# Replacements in a minibinder against a DUF72 domain-containing protein

The target was a DUF72 domain-containing protein from Sedimenticola.

Target sequence: MVSELTIGAVGWNHSAWSEQFYPDDLPPEWRLSYYANEFQTVVLPLECWLAGDHEQLDGWREDVSDRFHFVLDITGMAAGDVEAMGPLGRCQAALGDRLAGAVSWMPLTEPVRERVRSRLGEARFLAVTGSLEQEPAVQVAEDGITLCALVAGEAVSDLKSLRSVLESLSVRIRGAVSPMLFFSGRPPPIKVMREAAILWQLLSGLQR

Starting binder sequence: MDLEDVNPGSRKSIREAYALMKKRLKEARENGEMSDKEVRKAHRKALRKLLKAYMELYRREQLEELGDDDD

Predicted starting complex, target first:
Amino acid sequence: MVSELTIGAVGWNHSAWSEQFYPDDLPPEWRLSYYANEFQTVVLPLECWLAGDHEQLDGWREDVSDRFHFVLDITGMAAGDVEAMGPLGRCQAALGDRLAGAVSWMPLTEPVRERVRSRLGEARFLAVTGSLEQEPAVQVAEDGITLCALVAGEAVSDLKSLRSVLESLSVRIRGAVSPMLFFSGRPPPIKVMREAAILWQLLSGLQR
Amino acid sequence: MDLEDVNPGSRKSIREAYALMKKRLKEARENGEMSDKEVRKAHRKALRKLLKAYMELYRREQLEELGDDDD
């Protein structure tokens, strides 16, 4: 049983990508659309979506295809952080079916979880459940239907480490709907993300 | 908007067409010919066309660099 895995980064607007991923003459306002032509999901960091006004959020929705999904990082929303609930609802309303969900890589209390869920409409709330088996560098967040994993790109920069993570993830995501793997870093390493996408296709073909 | 006249033969000409389009949309908004919503919609449409052409040129250039070890 082989699932598709959607690979993306934490954030798209990394200045350090201008010499790695983005051509040096790419207008900054084209970055999300450029990113979306190669990767079909992205995590919006807390500070990014909190600052998003209605016009900016509408623009992000329009810069991507209907197969592209945003995930909001809500890690660091402390209990009682009520000023984030308005912006969360605004993101849900503006991004609509492009919003796959929100993720927390740290446990949240039940009152916070309930408030987050009430703002997400049809989007998912993915709560951390731990590390991947035998891969402590890989965090997993899930809601029983959908799963996200997070890894720092430097932790899997060599091919053996990357393959090990993907093989372990292939077991963990059995039965998950639209599972996602996100790479973090300063910047997230585009070469590793591309290698992961290729290797996943090879692993999926071999598991027939 | 004169995207029909864009020569997609270089990334520079595509960026210049984008800059010109932005200038004309700004002027149309300021003189009342277009609403903010109409400007944003026209901008997104033009950006999709120009970015597609830009990416096609860039990808060809990257492949040519990788393929220069032919023969």
């Amino acid at each position: 049983m082989v699932s598709e895995l959607t690979i993306g980064a934490v954030g798209w607007n990394h200045s350090a990508w201008s010499e790695q991923f983005y051509p040096d003459d790419l207008p900054p306002e084209w970055r999300l659309s450029y990113y979306a032509n190669e990767f079909q999901t992205v995590v919006l960091p807390l500070e990014c979506w909190l600052a998003g006004d209605h016009e900016q959020l509408d623009g992000w929705r329009e810069d991507v295809s209907d197969r592209f999904h945003f995930v909001l990082d809500i890690t660091g929303m402390a209990a009682g952080d009520v000023e984030a609930m308005g912006p969360l609802g605004r993101c849900q309303a503006a991004l609509g079916d492009r919003l796959a969900g929100a993720v927390s890589w740290m446990p949240l209390t039940e009152p916070v979880r309930e408030r987050v869920r009430s703002r997400l409409g049809e989007a998912r709330f993915l709560a951390v459940t731990g590390s991947l088996e035998q891969e402590p560098a890989v965090q997993v967040a899930e809601d029983g239907i959908t799963l996200c994993a997070l890894v720092a790109g430097e932790a899997v920069s060599d091919l053996k480490s990357l393959r090990s993570v993907l093989e372990s993830l292939s077991v963990r995501i059995r039965g998950a709907v639209s599972p996602m793997l996100f790479f973090s870093g300063r910047p997230p390493p585009i070469k590793v993300m591309r290698e992961a996408a290729i290797l996943w296709q090879l692993l999926s073909g071999l598991q027939r | 908007m004169d995207l029909e006249d864009v020569n997609p033969g270089s990334r520079k000409s595509i960026r210049e067409a984008y800059a010109l389009m932005k200038k004309r949309l700004k002027e149309a908004r300021e003189n009342g010919e277009m609403s903010d919503k109409e400007v944003r919609k026209a901008h997104r449409k033009a950006l999709r066309k120009l970015l597609k052409a830009y990416m096609e040129l860039y990808r060809r250039e990257q492949l040519e660099e990788l393929g220069d070890d032919d023969d």

Every structure and every verdict on binding here came from prediction, not measurement.

## Step 1: Y18D and K22E

We scored the binder replacements Y18D and K22E together, and the verdict was a loss in predicted binding. In the first helix, Y18 had lain against target E29 and W30 and hydrogen-bonded to E29, while K22 had formed a salt bridge with E29. D18 kept only the W30 contact, E22 made no lasting contact, and binder L50 slipped off W30. Placing acids near a target glutamate was probably unfavorable. The starting design remained the running best.

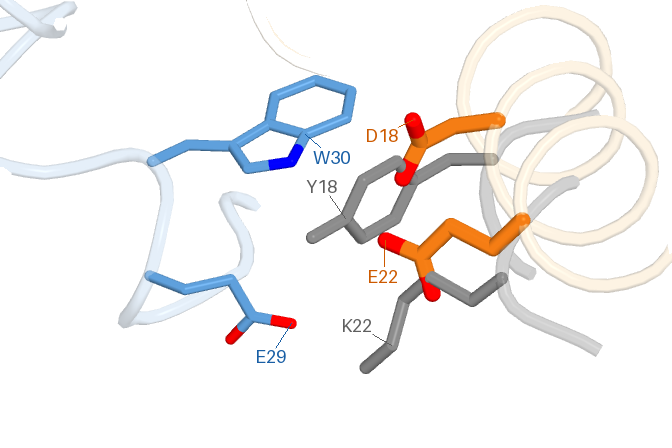
Y18D and K22E beside target E29 and W30, with old side chains in gray, new ones in orange and target residues in blue. Only one of the repeated predictions is pictured each time, with dashes for its possible hydrogen bonds; some don't hold up in repeat predictions, and the text doesn't count them.

## Step 2: R15P, R40I and R44M

It seemed that R15P, R40I and R44M, when placed in the running best, were highly unfavorable to predicted binding. R15 had rested on target D25 and P27, pairing with the charge of D25. In the second helix, R44 had formed a salt bridge with target E62, and R40 had grazed target D58. The variant could not be positioned reliably and was dropped. Proline may have distorted the first helix, and the binder lost positive charge facing an acidic surface, but these effects could not be separated.

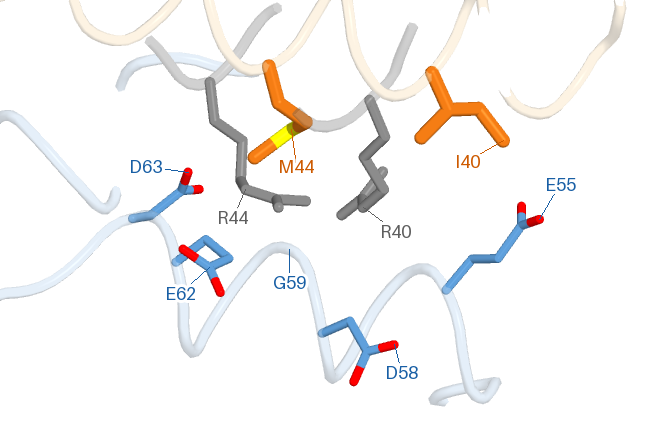
R44M and R40I with target E55, D58, G59, E62 and D63.

## Step 3: K45R and L47I

The outcome of K45R and L47I for engagement of the target was a predicted improvement. Position 45 had no persistent target contact with either side chain. I47 lay against target W30 as L47 had, and binder Y18 gained a contact with target P27. Branched isoleucine may have fitted better beside the tryptophan ring, though neither replacement was tested alone. Both entered the running best.

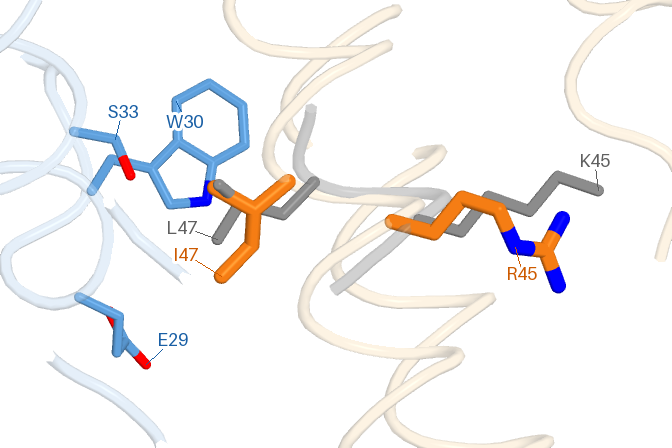
L47I and K45R with target E29, W30 and S33.

## Step 4: L3I, E16D and Y54Q

The thing to know about L3I, E16D and Y54Q was that together they greatly weakened the modelled interaction. L3, in a loop, and E16, in the first helix, had made no regular contact with the target. Y54, in the second helix, had nestled among target P23, D25, L26 and W30, hydrogen-bonding to D25 and the backbone of L26. No trustworthy binding arrangement emerged, and the variant was discarded. Y54Q was the likeliest cause, since glutamine can form hydrogen bonds but lacks tyrosine's broad ring.

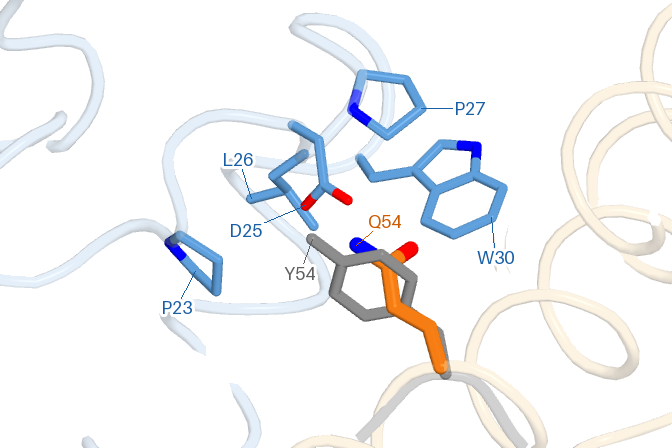
Y54Q, with the variant laid onto the earlier design's pose, among target P23, D25, L26, P27 and W30.

## Step 5: R11I and Y18V

For the R11I and Y18V variant, expected binding was far weaker than the running best's. Both positions lay in the first helix, where R11 had formed a salt bridge with target D25 and Y18 had covered target P27 and W30. The new complex was too uncertain to inspect. Isoleucine cannot pair with a charge and valine has much less reach than tyrosine, so either could have contributed. Neither was kept.

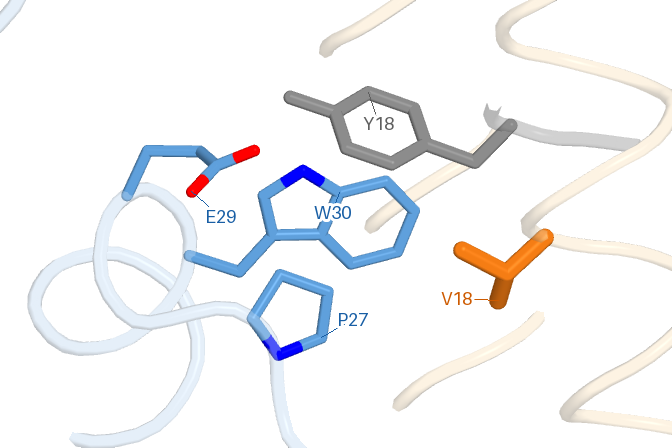
Y18V with target P27, E29 and W30.

## Step 6: R44H

We scored R44H alone, and the verdict was a gain in predicted binding. In the running best, R44 had lain along target G59, E62 and D63, with a salt bridge to D63. H44 kept those neighbors and hydrogen-bonded to D63 instead. Binder R48 also reached D63 and formed a hydrogen bond with the backbone of target V64. The compact histidine may have left room for R48 while still offering the acid a polar partner. R44H was carried forward.

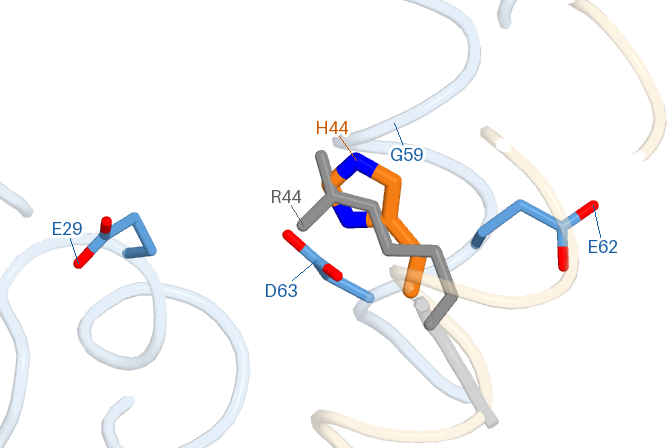
R44H with target E29, G59, E62 and D63.

## Step 7: R11K and L50Y

It seemed that R11K and L50Y were inconsequential for predicted binding. K11 preserved the salt bridge to target D25, and Y50 leaned on target W30 as L50 had. Binder Y54 lost its hydrogen bond to the target L26 backbone, and binder M55 lost touch with target N37. Keeping a positive charge at 11 and a bulky side chain at 50 apparently sufficed. The running best stood.

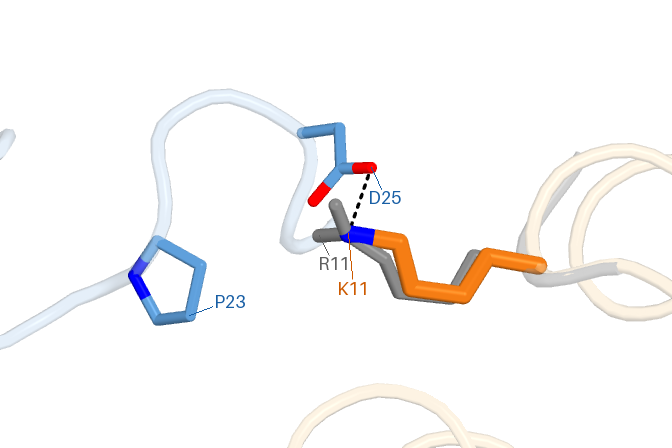
R11K with target P23 and D25.

## Step 8: I14L, R15I and L51A

The outcome of I14L, R15I and L51A was an improvement in modelled engagement. L14 only brushed target W30, which I14 had pressed against. I15 gave up arginine's salt bridge to target D25 but kept contact with D25 and P27 and added W30. A51 stayed against target W30 and S33 while losing Y34, which binder Y54 now reached.

Elsewhere, binder R48 gained target E62 and binder K52 gained target N37. The salt bridges from binder K22 to target E29 and binder R40 to target D58 disappeared, as did R48's hydrogen bond to the target V64 backbone. Nonpolar packing at 15 and a smaller residue at 51 may have seated the helices more snugly, but no single replacement could be credited. All three joined the running best.

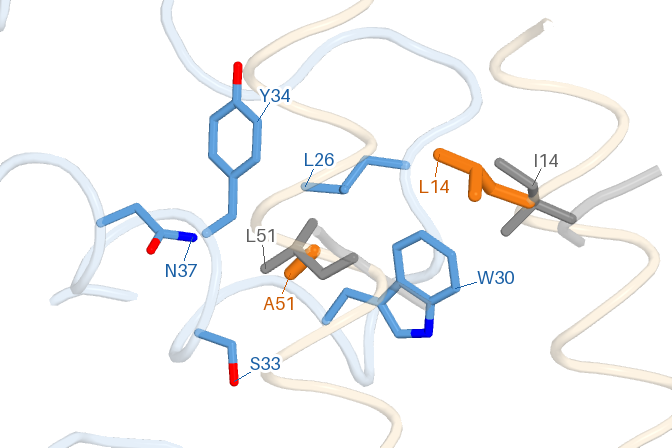
L51A and I14L with target L26, W30, S33, Y34 and N37.

## Step 9: K23Q, V39A and M55K

The thing to know about K23Q, V39A and M55K was that they left the predicted interaction much as it was. Positions 23 and 39 had no sustained target contact before or after. K55 kept methionine's contacts with target Y34 and N37 and added a salt bridge to target E38, but came close to the positive target R194. Attraction and repulsion may have cancelled. The set was not adopted.

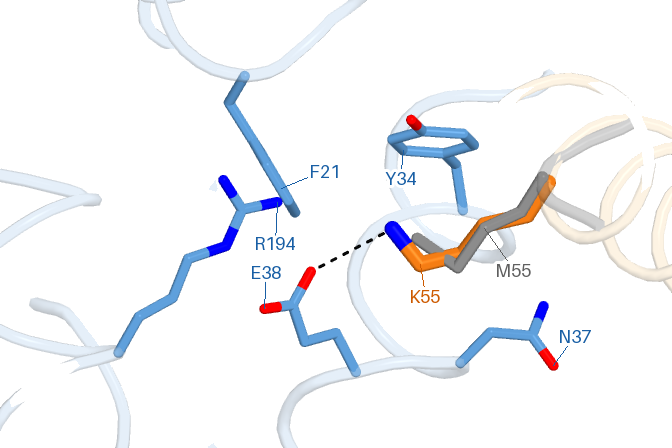
M55K with target F21, Y34, N37, E38 and R194.

## Step 10: K52G

For the K52G variant, expected binding was on par with the running best's. K52 had rested against target N37, which glycine scarcely reached. The binder's K22 salt bridge to target E29 and its R48 hydrogen bond to the target V64 backbone returned. The lysine at 52 thus appeared dispensable, but with no gain from removing it, it stayed.

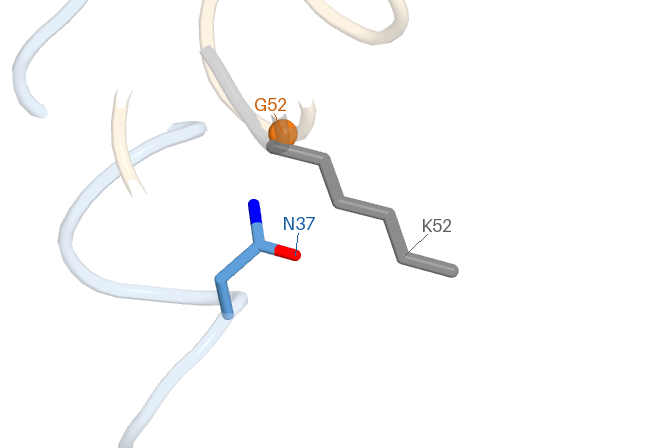
K52G with target N37.

## Step 11: E16D and E30D

We scored E16D and E30D, and the predicted verdict was neutral. Both shortened an acidic side chain in the binder's first helix, and neither position engaged the target before or after. This also made E16D an unlikely cause of the loss in step 4. The pair was set aside.

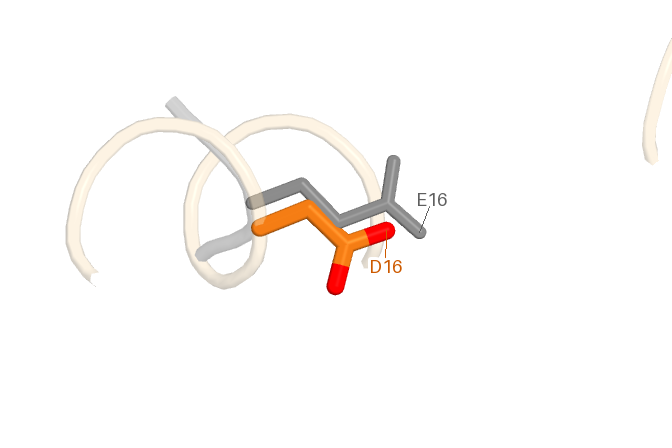
E16D, with no target residue close enough to be drawn.

## Step 12: M55K

It seemed that M55K alone made no real difference to computed binding. Lysine again retained target Y34 and N37, paired with E38 and approached R194. This supported the inference from step 9 that a new salt bridge can be offset by a nearby like charge. Methionine was retained.

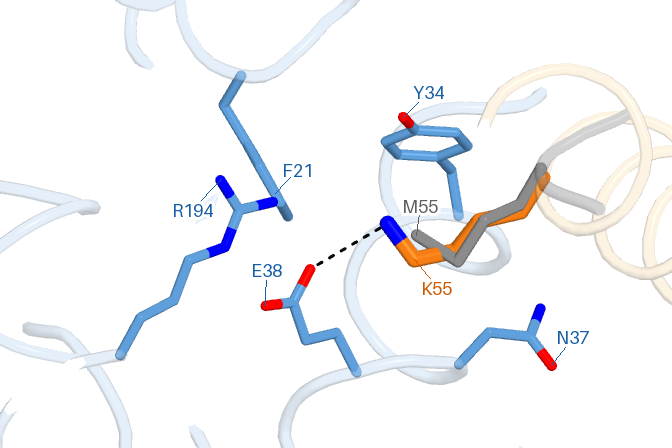
M55K on its own, with target F21, Y34, N37, E38 and R194.

## Step 13: A53L

The outcome of A53L for predicted engagement was essentially no change. Although next to Y54 in the second helix, position 53 held no contact with the target as alanine or leucine, so the added bulk presumably had nothing to grip. It was not kept.

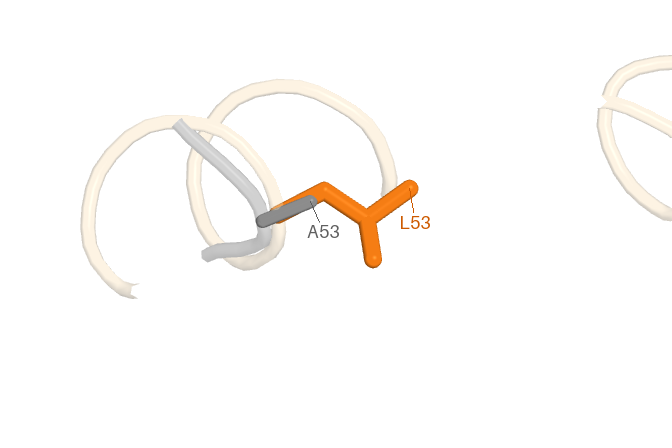
A53L, with no target residue near enough to appear.

## Step 14: K23Q

The thing to know about K23Q was that it left modelled binding about the same. Neither side chain settled against the target. Binder R48 regained its hydrogen bond to the target V64 backbone, which evidently could come and go with little consequence. The running best was unchanged.

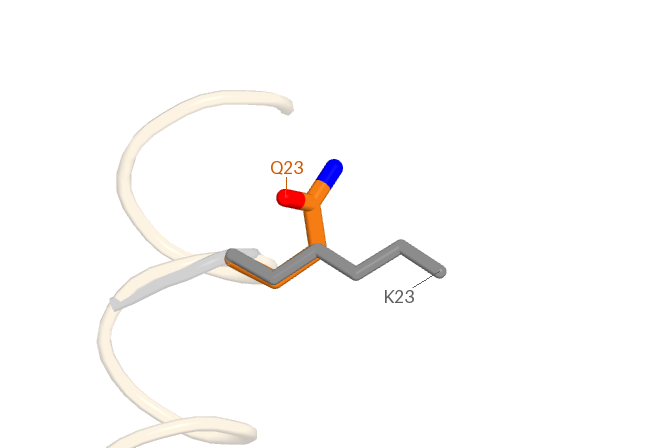
K23Q, with no target residue within drawing range.

## Step 15: K23Q, K41R and E64R

For the K23Q, K41R and E64R variant, expected binding was similar to the running best's. Binder positions 23 and 64 stayed out of the interface, and R41 merely skimmed target E62, as K41 had. Charge changes at such peripheral sites seemed to matter little, and none was adopted.

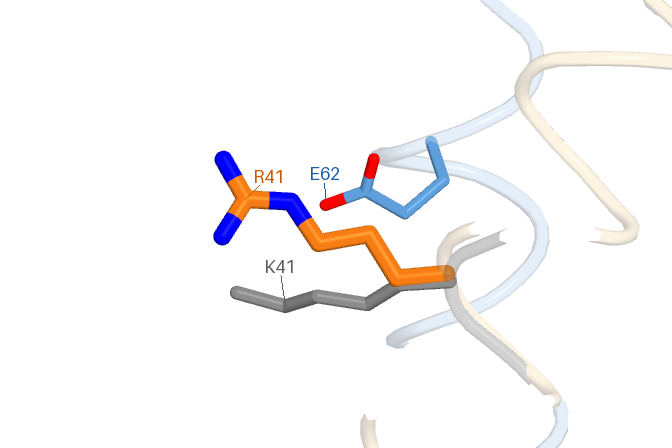
K41R with target E62.

## The final design

The overall best came from step 8 and carried I14L, R15I, R44H, K45R, L47I and L51A. Its predicted binding was far better than the starting design's, and its interface was modelled with confidence.

Final binder sequence: MDLEDVNPGSRKSLIEAYALMKKRLKEARENGEMSDKEVRKAHHRAIRKLAKAYMELYRREQLEELGDDDD

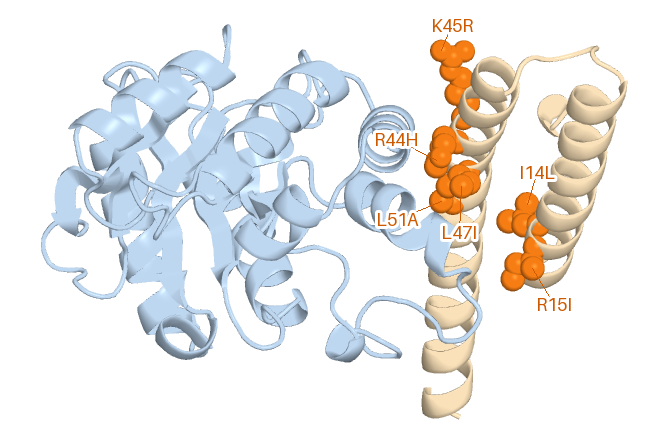
The whole final complex, with the target in pale blue, the binder in pale orange and side chains that differ from the start as orange spheres.

## What this target wanted from a binder

The predictions favored a largely nonpolar cradle around target W30, built from binder I15, Y18, I47, L50, A51 and Y54. Aromatic rings appeared important at 18 and 54, with Y54 also hydrogen-bonding to target D25 and the L26 backbone. Position 50 tolerated leucine or tyrosine, and a small residue at 51 was part of an improving combination. Binder Y58 covered target P23, while methionine or lysine at 55 covered target Y34 and N37.

Around this core, the predictions favored positive or polar partners for the target's acids: arginine or lysine at 11 for D25, R40 for E55, and H44 with R48 for E62 and D63. Histidine at 44 was the only gain traced to a single replacement.

The changes to avoid, each seen only in a combination predicted to bind worse, were acids facing target E29, proline at 15, smaller side chains at 18 or 54, and nonpolar residues at 11, 40 or 44.